Computational notebook: substitutions in an antibody Fv against a DUF1259 domain-containing protein

The surface covered by the binder is a mixed one: a helical face with greasy and charged residues side by side, the edge of a neighboring strand, and the loop at the end of the chain. It belongs to a DUF1259 domain-containing protein from Weizmannia acidilactici, and the sequence used may be one domain of it. The binder is an antibody Fv, a heavy and a light variable domain. All structures here are modelled, and every verdict on binding comes from a computed estimate of interface quality, not from an experiment.

Target sequence: MIVSHPFCVVQRLRNINATILGRRTRSTLSLPFALSFENNRNGRTLNLGETVILENEINPFLTALRKRGITVTAVHNHRLFDSPRLMYMHWENVGNPFEFAQNSISTAKEAGLF

Starting binder, the first reference: VH: QVQLQQSGAELVKPGASVKLSCKASGYTFTNSEMNWVRQRPEQGLEWIGWIFPSSGRTQYNEKFKGKATLTTDTSSSTAYMQLSRLTSEDSAVYFCARRVFPTGRYYWGQGTLVTVSA VL: DIVMTQSPATLSVTPGDRVSLSCRASQSVEFFLHWYQQKSHESPRLLIKYASELESGIPSRFSGSGSGSDFTLSINSVEPEDVGVYYCQNFDIDGYTFGAGTKLELK

In silico complex, binder last:
């Protein structure tokens, strides 16, 4: 592990050619795929996922997460002046952190985020 | 019980193609990725690629791009791997392996021996 | 591309020995690493998942440790049936990669 109190983060950047205010971005604030794990109780942690996501990827990823019983909790934009339109999706559960991590990555691959 | 039944041994000539099958049972075929792995005689395991049956999406080890093509037939719960332009270096046992949601446990097929001989 | 490097290539042991097998990744893979055992003429068998989690049904003499890029599989007291080849495998966004394996054999 990697999971430790108070929390642990797994983070990747998506390879999207994007600009904000006309400037190219590769920031962890604009292009993240991130997982966090905290509050371990007997091997079960609070598991949170967040990703930047393109509009046409939202429904495939949502469908794939829901097929596996994973709760989708938010879909929204962060910014007004991006190109292409960058949206952000959040999913979560309480459970084994390793299973959540592997399943989040596998589901992202299934849906074409990677 | 999850079972992966692979097709039988193949004896083929250099330059030929072969299509291997992996029939899955005991789970919902479209819910998880199917992986393919090669093992040449007296050598280690080599990951070839995966396919998600639900979407048809694939990822390949760079070494196998152009060599292997992964497909599925969801109506028969069968994954396929076509190997093209075979050489003697492609002689190996080829495994399919499926990962089960949510535990992440892997189930392996019994392997298919492919022998490429002039 | 992530490269998984295993050492030693071959390890000759006597039953009862405590042994350690090394696996190093060319870049951090966090905890996305599995260990497999393959006995002669068999399919690979999962021993350790996520670097340190023992798979159900695997004897407790097996354990895994490490994170990031440096991992170890340990066998507390080797038994004759442990003869075989041991592989580490990374799984991540960049793909799934096996190491070349460590062959465990009896002296």

Binder residues carry the prefix H: (heavy chain) or L: (light chain), and are counted sequentially along each chain rather than by an antibody scheme. Target residues carry no prefix. In the starting model the heavy chain lies over Lys67, Arg68, Asn103, Ser106, Lys109 and Glu110, and the light chain over Val10, Arg12, Phe98, Ala101 and Ile105. Both chains reach Gln102 and Phe114. Each candidate below is compared with the reference, meaning the best design so far.

1. Consequence of H: valine 100 to isoleucine: preserved binding, by prediction. The reference stays as it is. H:Val100 sits in CDR-H3 but makes no lasting contact with the target, and the isoleucine makes none either. The substitution adds only a little apolar bulk, away from the target, which plausibly explains the lack of effect.

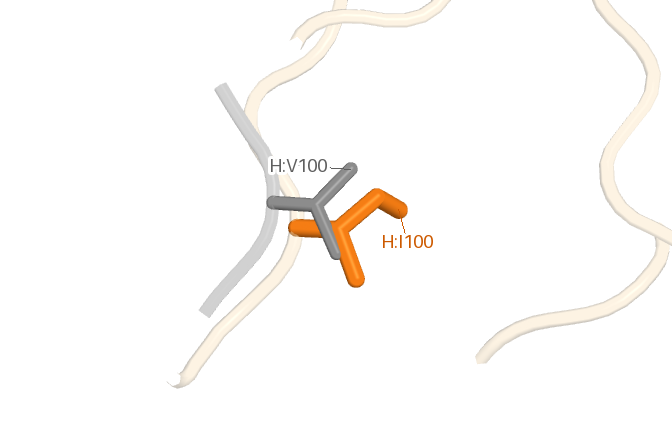
Close-up of H: valine 100 to isoleucine, with the old side chain gray and the new one orange; no target residue, which would be blue, is close enough to be drawn. Here and below, any dashes link polar atoms that lie close in one sampled model; the text goes by what most predictions agree on, which may be fewer bonds.

2. The interface with the target after H: arginine 99 to lysine is predicted to be about as stable as before, so the substitution is not carried forward. In CDR-H3, H:Arg99 lies against Gln102 and hydrogen-bonds with Ser106. The lysine still lies against Gln102 and now hydrogen-bonds with it, while the Ser106 bond goes. Elsewhere H:Glu33 and L:Tyr96 gain bonds to Lys109, whereas H:Gln59 and the backbone of L:Asp92 lose theirs, and H:Phe101 leaves Arg68. Both side chains are long and positively charged, which may be why one can stand in for the other.

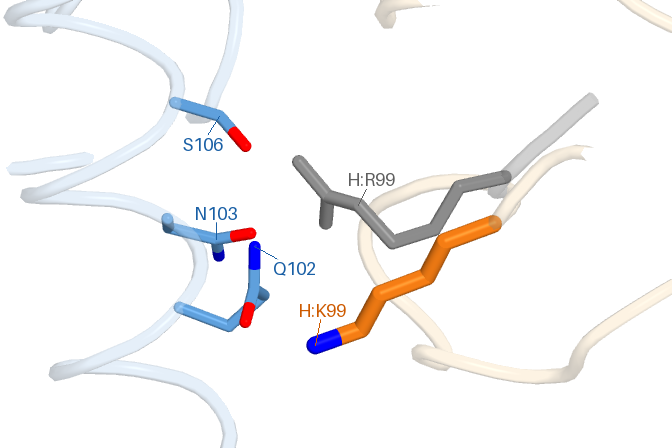
Close-up of H: arginine 99 to lysine, with target residues Gln102, Asn103 and Ser106.

3. The binder bearing L: histidine 34 to phenylalanine is predicted to underperform the reference, which is kept. This CDR-L1 position only grazes Gln102, with either side chain. The differences lie farther off: H:Gln59 loses its bond to Lys109, H:Arg99 no longer rests on Gln102, and H:Phe101 trades Asn103 for Ser106. There are gains too, among them a hydrogen bond from H:Asn31 to Lys67. The contacts do not settle the matter; perhaps the larger, less polar ring disturbs its neighbors within the binder.

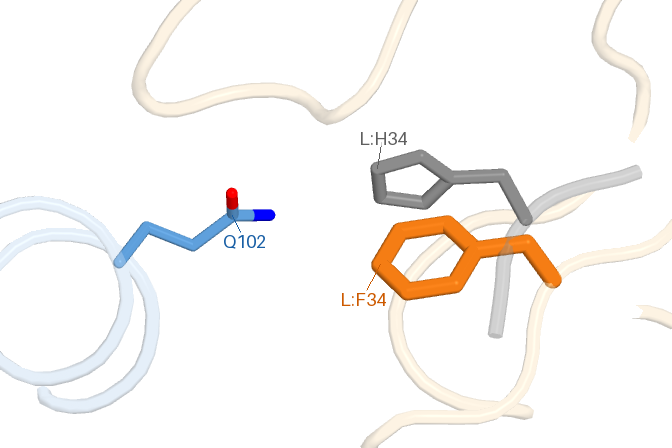
Close-up of L: histidine 34 to phenylalanine, with target residue Gln102.

4. In the H: tyrosine 106 to asparagine variant, the interaction with the target is preserved, according to the model, and the reference does not change. H:Tyr106, late in CDR-H3, has no lasting contact with the target, and the asparagine finds none. Around it, H:Phe101 gains Ser106 and L:Ile93 swaps Arg12 for Phe33, while H:Gln59 loses its bond to Lys109. A large aromatic side chain can apparently be given up here because it was not serving the interface directly.

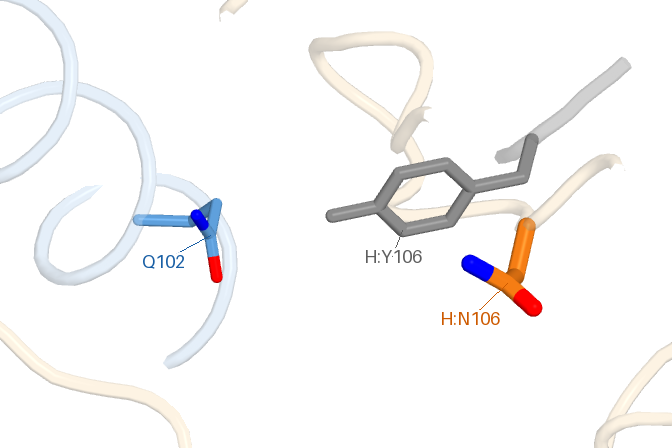
Close-up of H: tyrosine 106 to asparagine, with target residue Gln102.

5. It seems that H: arginine 57 to asparagine, when placed in the reference, is favorable to predicted binding; the gain is plain, and this design becomes the new reference. H:Arg57, in CDR-H2, hydrogen-bonds through its side chain to the backbone of Lys109 and Phe114 and lies against Gly112. The shorter asparagine gives all that up for one hydrogen bond to the backbone of Glu110. H:Phe101 gains Ser106, but H:Arg99 leaves Gln102 and L:Tyr50 loses its bond there. Counting contacts would not have predicted a gain. One possible reason is that a positive charge is removed from the neighborhood of Lys109, which is itself positive.

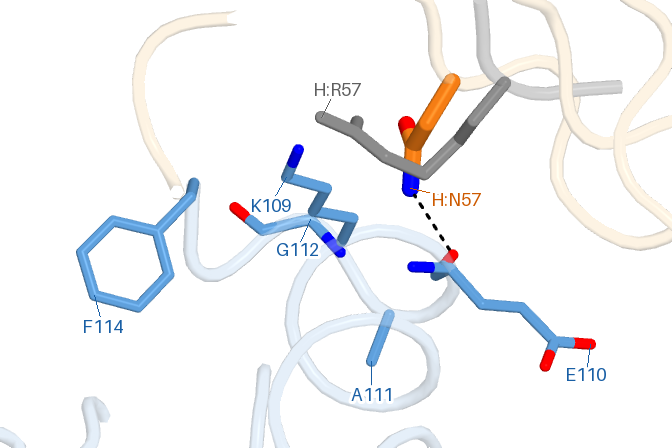
Close-up of H: arginine 57 to asparagine, with target residues Lys109, Glu110, Ala111, Gly112 and Phe114.

6. The L: aspartate 92 to phenylalanine variant's affinity is predicted to rise above that of the reference, again by a plain margin, and the substitution is carried forward. In CDR-L3, L:Asp92 forms a salt bridge with Arg12, and its backbone hydrogen-bonds with Lys109. The phenylalanine keeps the backbone bond, loses the salt bridge, and lies against Val10, Arg12 and Ile105. Nearby, L:Glu30 gains contact with Val10 and L:Phe31 with Ile2, although H:Gln59 again loses Lys109 and H:Phe101 loses Ser106. The likely benefit is an apolar ring set against apolar Val10 and Ile105.

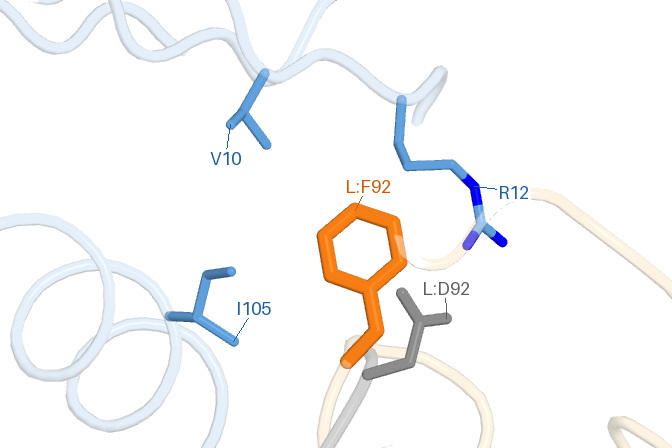
Close-up of L: aspartate 92 to phenylalanine, with target residues Val10, Arg12 and Ile105.

7. Consequence of L: glutamate 53 to leucine: preserved binding, as far as the prediction can tell. The reference is unchanged. L:Glu53 belongs to CDR-L2 and rests against Phe98; the leucine rests against the same residue. Leucine looks the more natural partner for an aromatic ring, yet no gain is computed. Presumably the contact is small enough that its chemistry matters little.

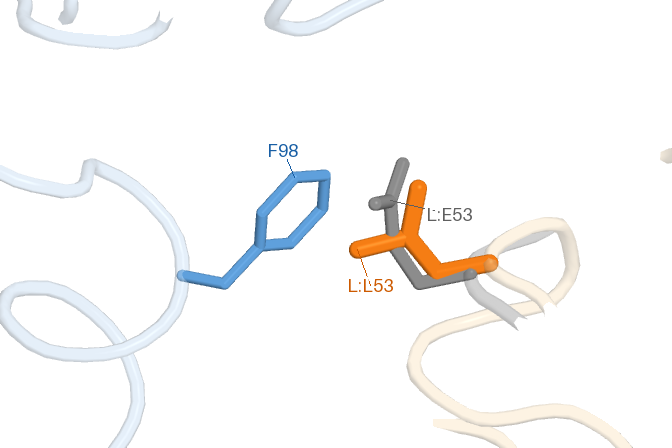
Close-up of L: glutamate 53 to leucine, with target residue Phe98.

8. The interface with the target after H: phenylalanine 52 to valine is predicted to be less stable, and the substitution is dropped. H:Phe52, in CDR-H2, spans Ser106, Lys109 and Glu110. Valine still meets Lys109 and Glu110 but no longer reaches Ser106. Other contacts shift both ways: H:Glu33 bonds with Ser106 and L:Glu30 with Arg12, while H:Phe101 leaves Arg68 and L:Phe92 leaves Val10. The smaller side chain probably covers too little of this surface.

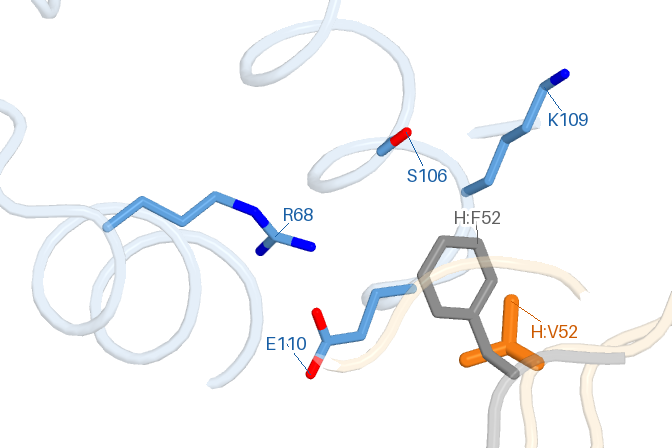
Close-up of H: phenylalanine 52 to valine, with target residues Arg68, Ser106, Lys109 and Glu110.

9. The binder bearing H: asparagine 31 to serine is predicted to perform like the reference, which stays in place. This CDR-H1 residue hydrogen-bonds with Arg68 through its backbone, and the serine does the same. Since the backbone makes the bond, exchanging one small polar side chain for another would be expected to cost little.

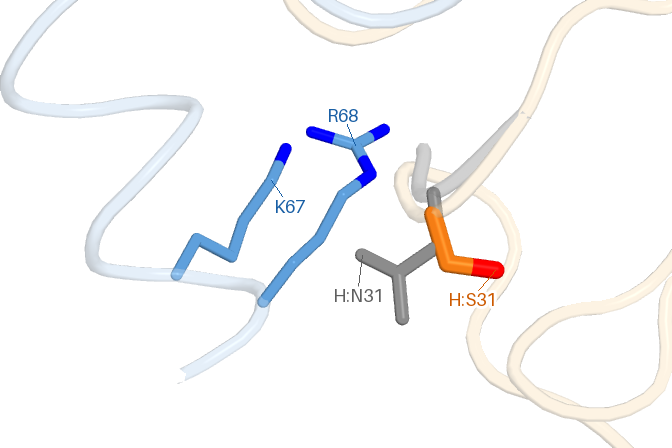
Close-up of H: asparagine 31 to serine, with target residues Lys67 and Arg68.

10. In the H: phenylalanine 52 to asparagine variant, the predicted interaction with the target is weakened, and the reference is retained. The phenylalanine's contacts with Ser106, Lys109 and Glu110 all disappear, replaced by one hydrogen bond to Glu110. That bond comes as H:Ser54 and H:Ser55 lose theirs to the same residue, and the backbone of H:Asn31 lets go of Arg68. H:Gln59 does regain Lys109, and H:Phe101 and H:Pro102 pick up Gln102 and Glu99. A small polar group likely cannot replace the broad contact of an aromatic ring.

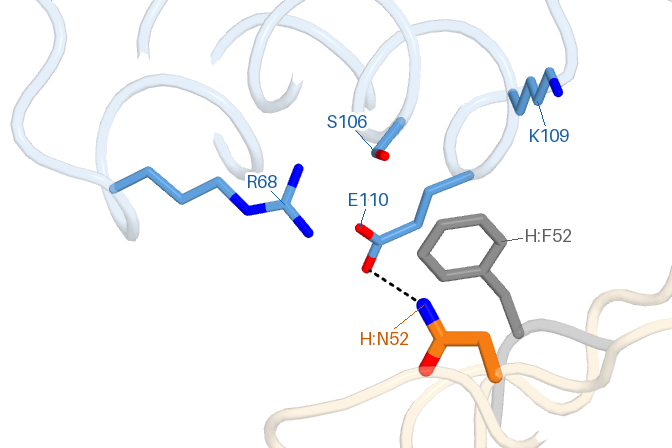
Close-up of H: phenylalanine 52 to asparagine, with target residues Arg68, Ser106, Lys109 and Glu110.

11. It seems that L: glutamate 53 to phenylalanine, when placed in the reference, is inconsequential for predicted binding, and it is not adopted. As with leucine at this CDR-L2 position, the new side chain lies against Phe98, just as the glutamate does. Even an aromatic ring facing another brings no computed advantage, which suggests a tolerant spot at the margin of the interface.

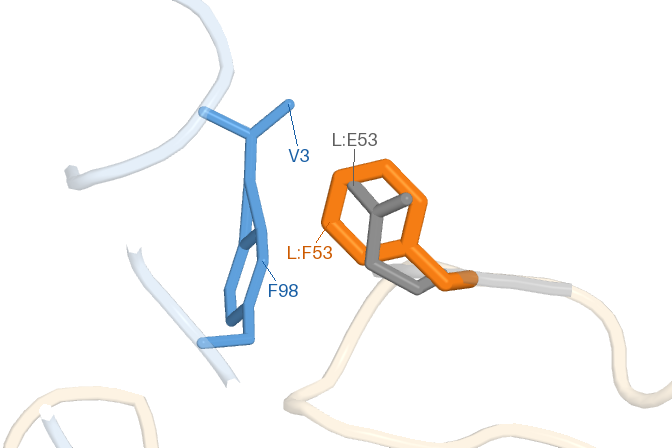
Close-up of L: glutamate 53 to phenylalanine, with target residues Val3 and Phe98.

12. The L: tyrosine 96 to leucine variant's affinity is predicted to sink below that of the reference, so the tyrosine stays. L:Tyr96, in CDR-L3, both hydrogen-bonds with Lys109 and lies against it. The leucine has no lasting contact with the target. New hydrogen bonds from the backbone of H:Thr30 to Lys67, from H:Glu33 to Ser106 and from H:Arg99 to Asn103 do not make up the difference. Leucine has no polar group to offer the lysine, which probably accounts for much of the loss.

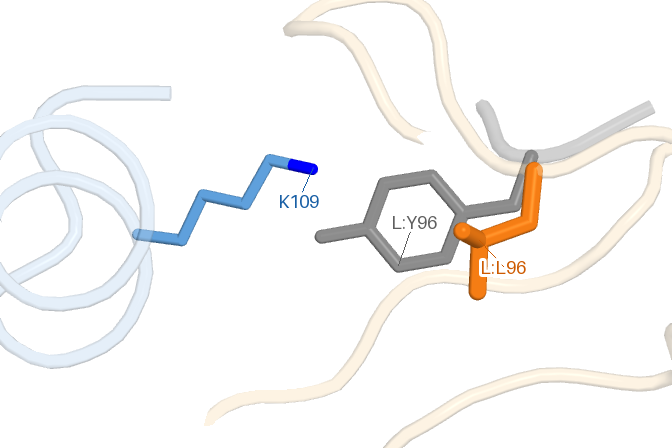
Close-up of L: tyrosine 96 to leucine, with target residue Lys109.

13. Consequence of H: proline 102 to arginine: preserved binding in the computed comparison, with no change of reference. In CDR-H3, H:Pro102 makes only slight contact with Glu99. Arginine carries the charge to attract that glutamate, yet the model shows no lasting contact between them. H:Arg99 and H:Tyr106 gain hydrogen bonds to Asn103 and Gln102, without a computed improvement. The proline's slight contact was probably worth little to begin with.

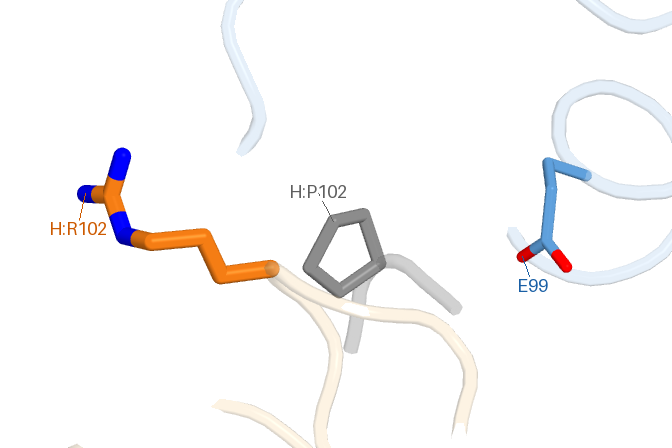
Close-up of H: proline 102 to arginine, with target residue Glu99.

14. The interface with the target after L: glutamate 53 to valine is predicted to be as stable as before, and the reference holds. Valine, shorter than the leucine and phenylalanine already tried here, also rests against Phe98. Charged or apolar, branched or aromatic, each side chain keeps this one contact and scarcely moves the prediction, consistent with a minor role for the position.

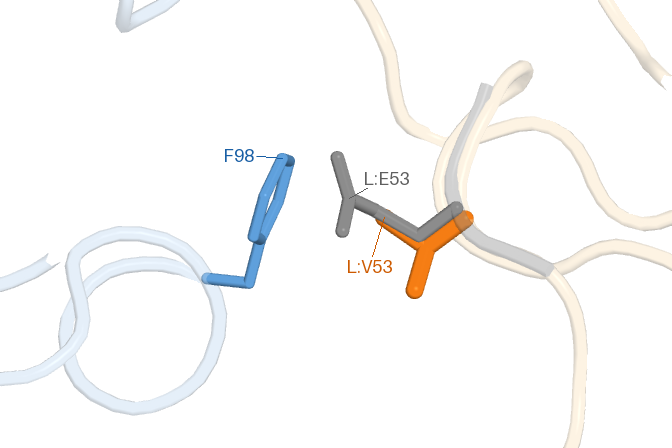
Close-up of L: glutamate 53 to valine, with target residue Phe98.

15. The binder bearing H: asparagine 31 to aspartate is predicted to perform like the reference, and is not taken up. The backbone bond to Arg68 survives, as it does with serine. A negative charge near Lys67 and Arg68 might be expected to help, but the model shows no new salt bridge. The simplest reading is that the backbone does the work here, whichever of these side chains is present.

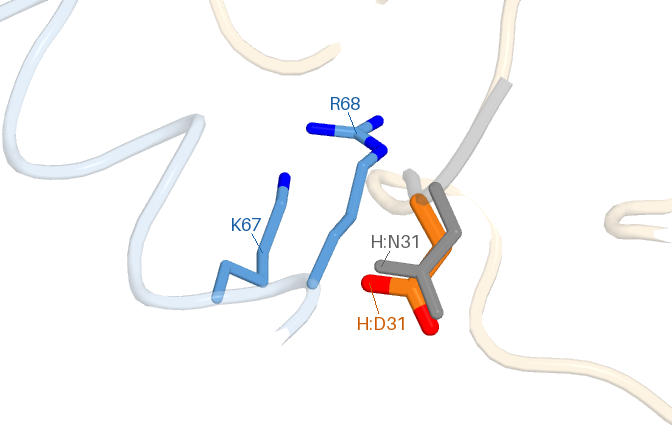
Close-up of H: asparagine 31 to aspartate, with target residues Lys67 and Arg68.

16. In the H: phenylalanine 52 to methionine variant, the interaction with the target is weakened, by prediction, and the phenylalanine remains. Methionine is apolar and fairly long, yet it keeps only Glu110, losing Ser106 and Lys109. The backbone of H:Asn31 also loses Arg68. H:Phe101 moves from Arg68 to Gln102 and Ser106, which does not compensate. Like valine and asparagine, methionine lacks the ring that seems to let phenylalanine cover all three residues.

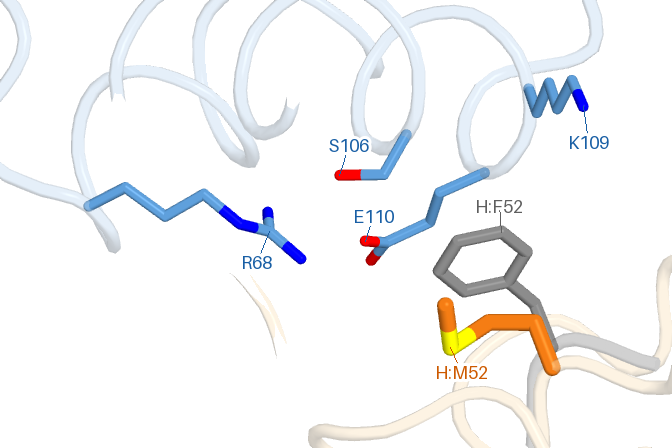
Close-up of H: phenylalanine 52 to methionine, with target residues Arg68, Ser106, Lys109 and Glu110.

17. It seems that L: phenylalanine 91 to serine, when placed in the reference, is favorable to predicted binding; the improvement is plain, and the serine design becomes the reference. In the previous reference, L:Phe91, in CDR-L3, makes only marginal contact with Lys109. The serine hydrogen-bonds with Gln102 through both its backbone and its side chain. L:Phe32 now also meets Gln102, and the backbone of H:Thr30 bonds with Lys67, while L:Tyr50 loses its own bond to Gln102. A small polar residue plausibly suits the polar glutamine better than a ring that was hardly used.

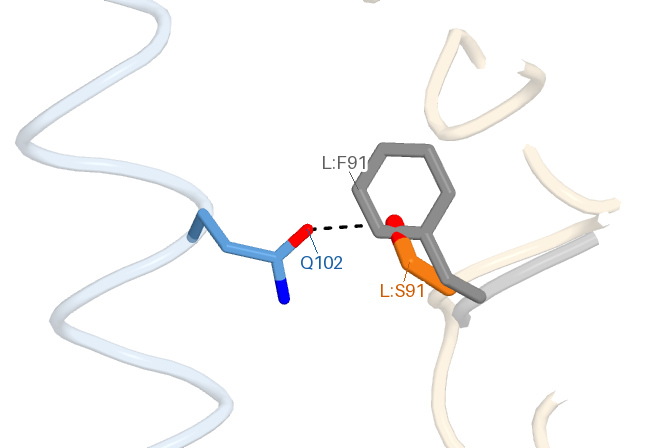
Close-up of L: phenylalanine 91 to serine, with target residue Gln102.

18. The L: phenylalanine 32 to arginine variant's affinity is predicted to sink far below that of the reference, which therefore stands. L:Phe32, in CDR-L1, lies against Val10, Ala101, Gln102 and Ile105. The arginine keeps only Val10 and comes close to Arg12, which has the same charge. The whole modelled binder settles differently on the target: L:Phe31 leaves Phe98 and Ala101, and the backbone of H:Thr30 loses Lys67, though H:Glu33 forms a salt bridge with Lys109. Placing a positive charge in an apolar contact, near another positive charge, is the likely cause.

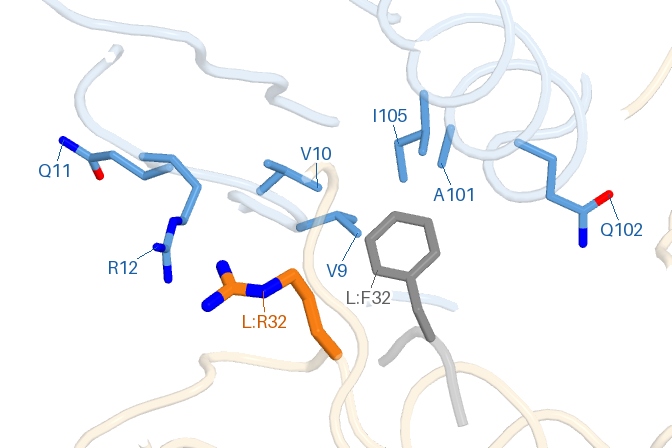
Close-up of L: phenylalanine 32 to arginine, with target residues Val9, Val10, Gln11, Arg12, Ala101, Gln102 and Ile105.

The best design overall is the reference left standing after the last candidate. It carries H: arginine 57 to asparagine, L: aspartate 92 to phenylalanine and L: phenylalanine 91 to serine, and is predicted to bind far better than the starting binder.

Final binder: VH: QVQLQQSGAELVKPGASVKLSCKASGYTFTNSEMNWVRQRPEQGLEWIGWIFPSSGNTQYNEKFKGKATLTTDTSSSTAYMQLSRLTSEDSAVYFCARRVFPTGRYYWGQGTLVTVSA VL: DIVMTQSPATLSVTPGDRVSLSCRASQSVEFFLHWYQQKSHESPRLLIKYASELESGIPSRFSGSGSGSDFTLSINSVEPEDVGVYYCQNSFIDGYTFGAGTKLELK

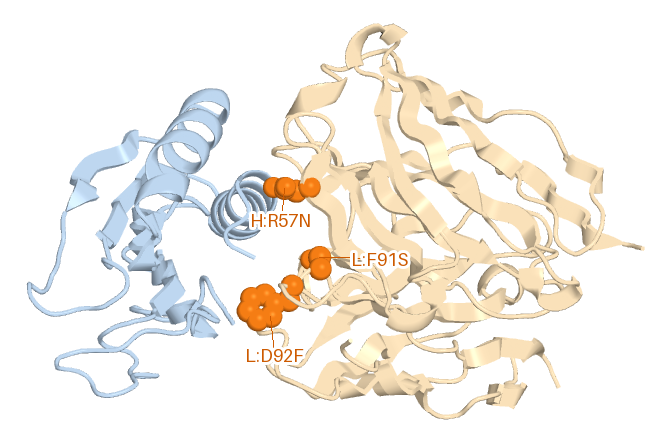
The whole final complex, with the target pale blue, the binder pale orange, and the side chains that differ from the start shown as orange spheres.

What this target wants from a binder, as far as the predictions go, is apolar and aromatic cover in the middle and well-placed polar groups around it. On the light chain, position 32 calls for an aromatic residue against Val10, Ala101 and Ile105; arginine there is the most damaging substitution tried. Position 92 favors phenylalanine over aspartate, even at the price of a salt bridge with Arg12. Position 91 favors a small polar serine that can bond with Gln102, and position 96 favors tyrosine, which offers Lys109 both a ring and a hydrogen bond.

On the heavy chain, position 52 is the most demanding of those tested: valine, asparagine and methionine all fall short of phenylalanine over Ser106, Lys109 and Glu110. Position 57 favors asparagine over arginine, though the contacts explain this only in part. Histidine is preferred to phenylalanine at L:34, for reasons the contacts leave open.

Other positions are forgiving. H:31 appears to work through its backbone, and L:53 accepts every side chain tried against Phe98. The single substitutions tried at H:99, H:100, H:102 and H:106 change little. The predictions therefore favor keeping the aromatic residues that cover the target, matching polar groups to Gln102 and Lys109, and avoiding added positive charge near Arg12. They also caution against judging a substitution by its number of contacts alone.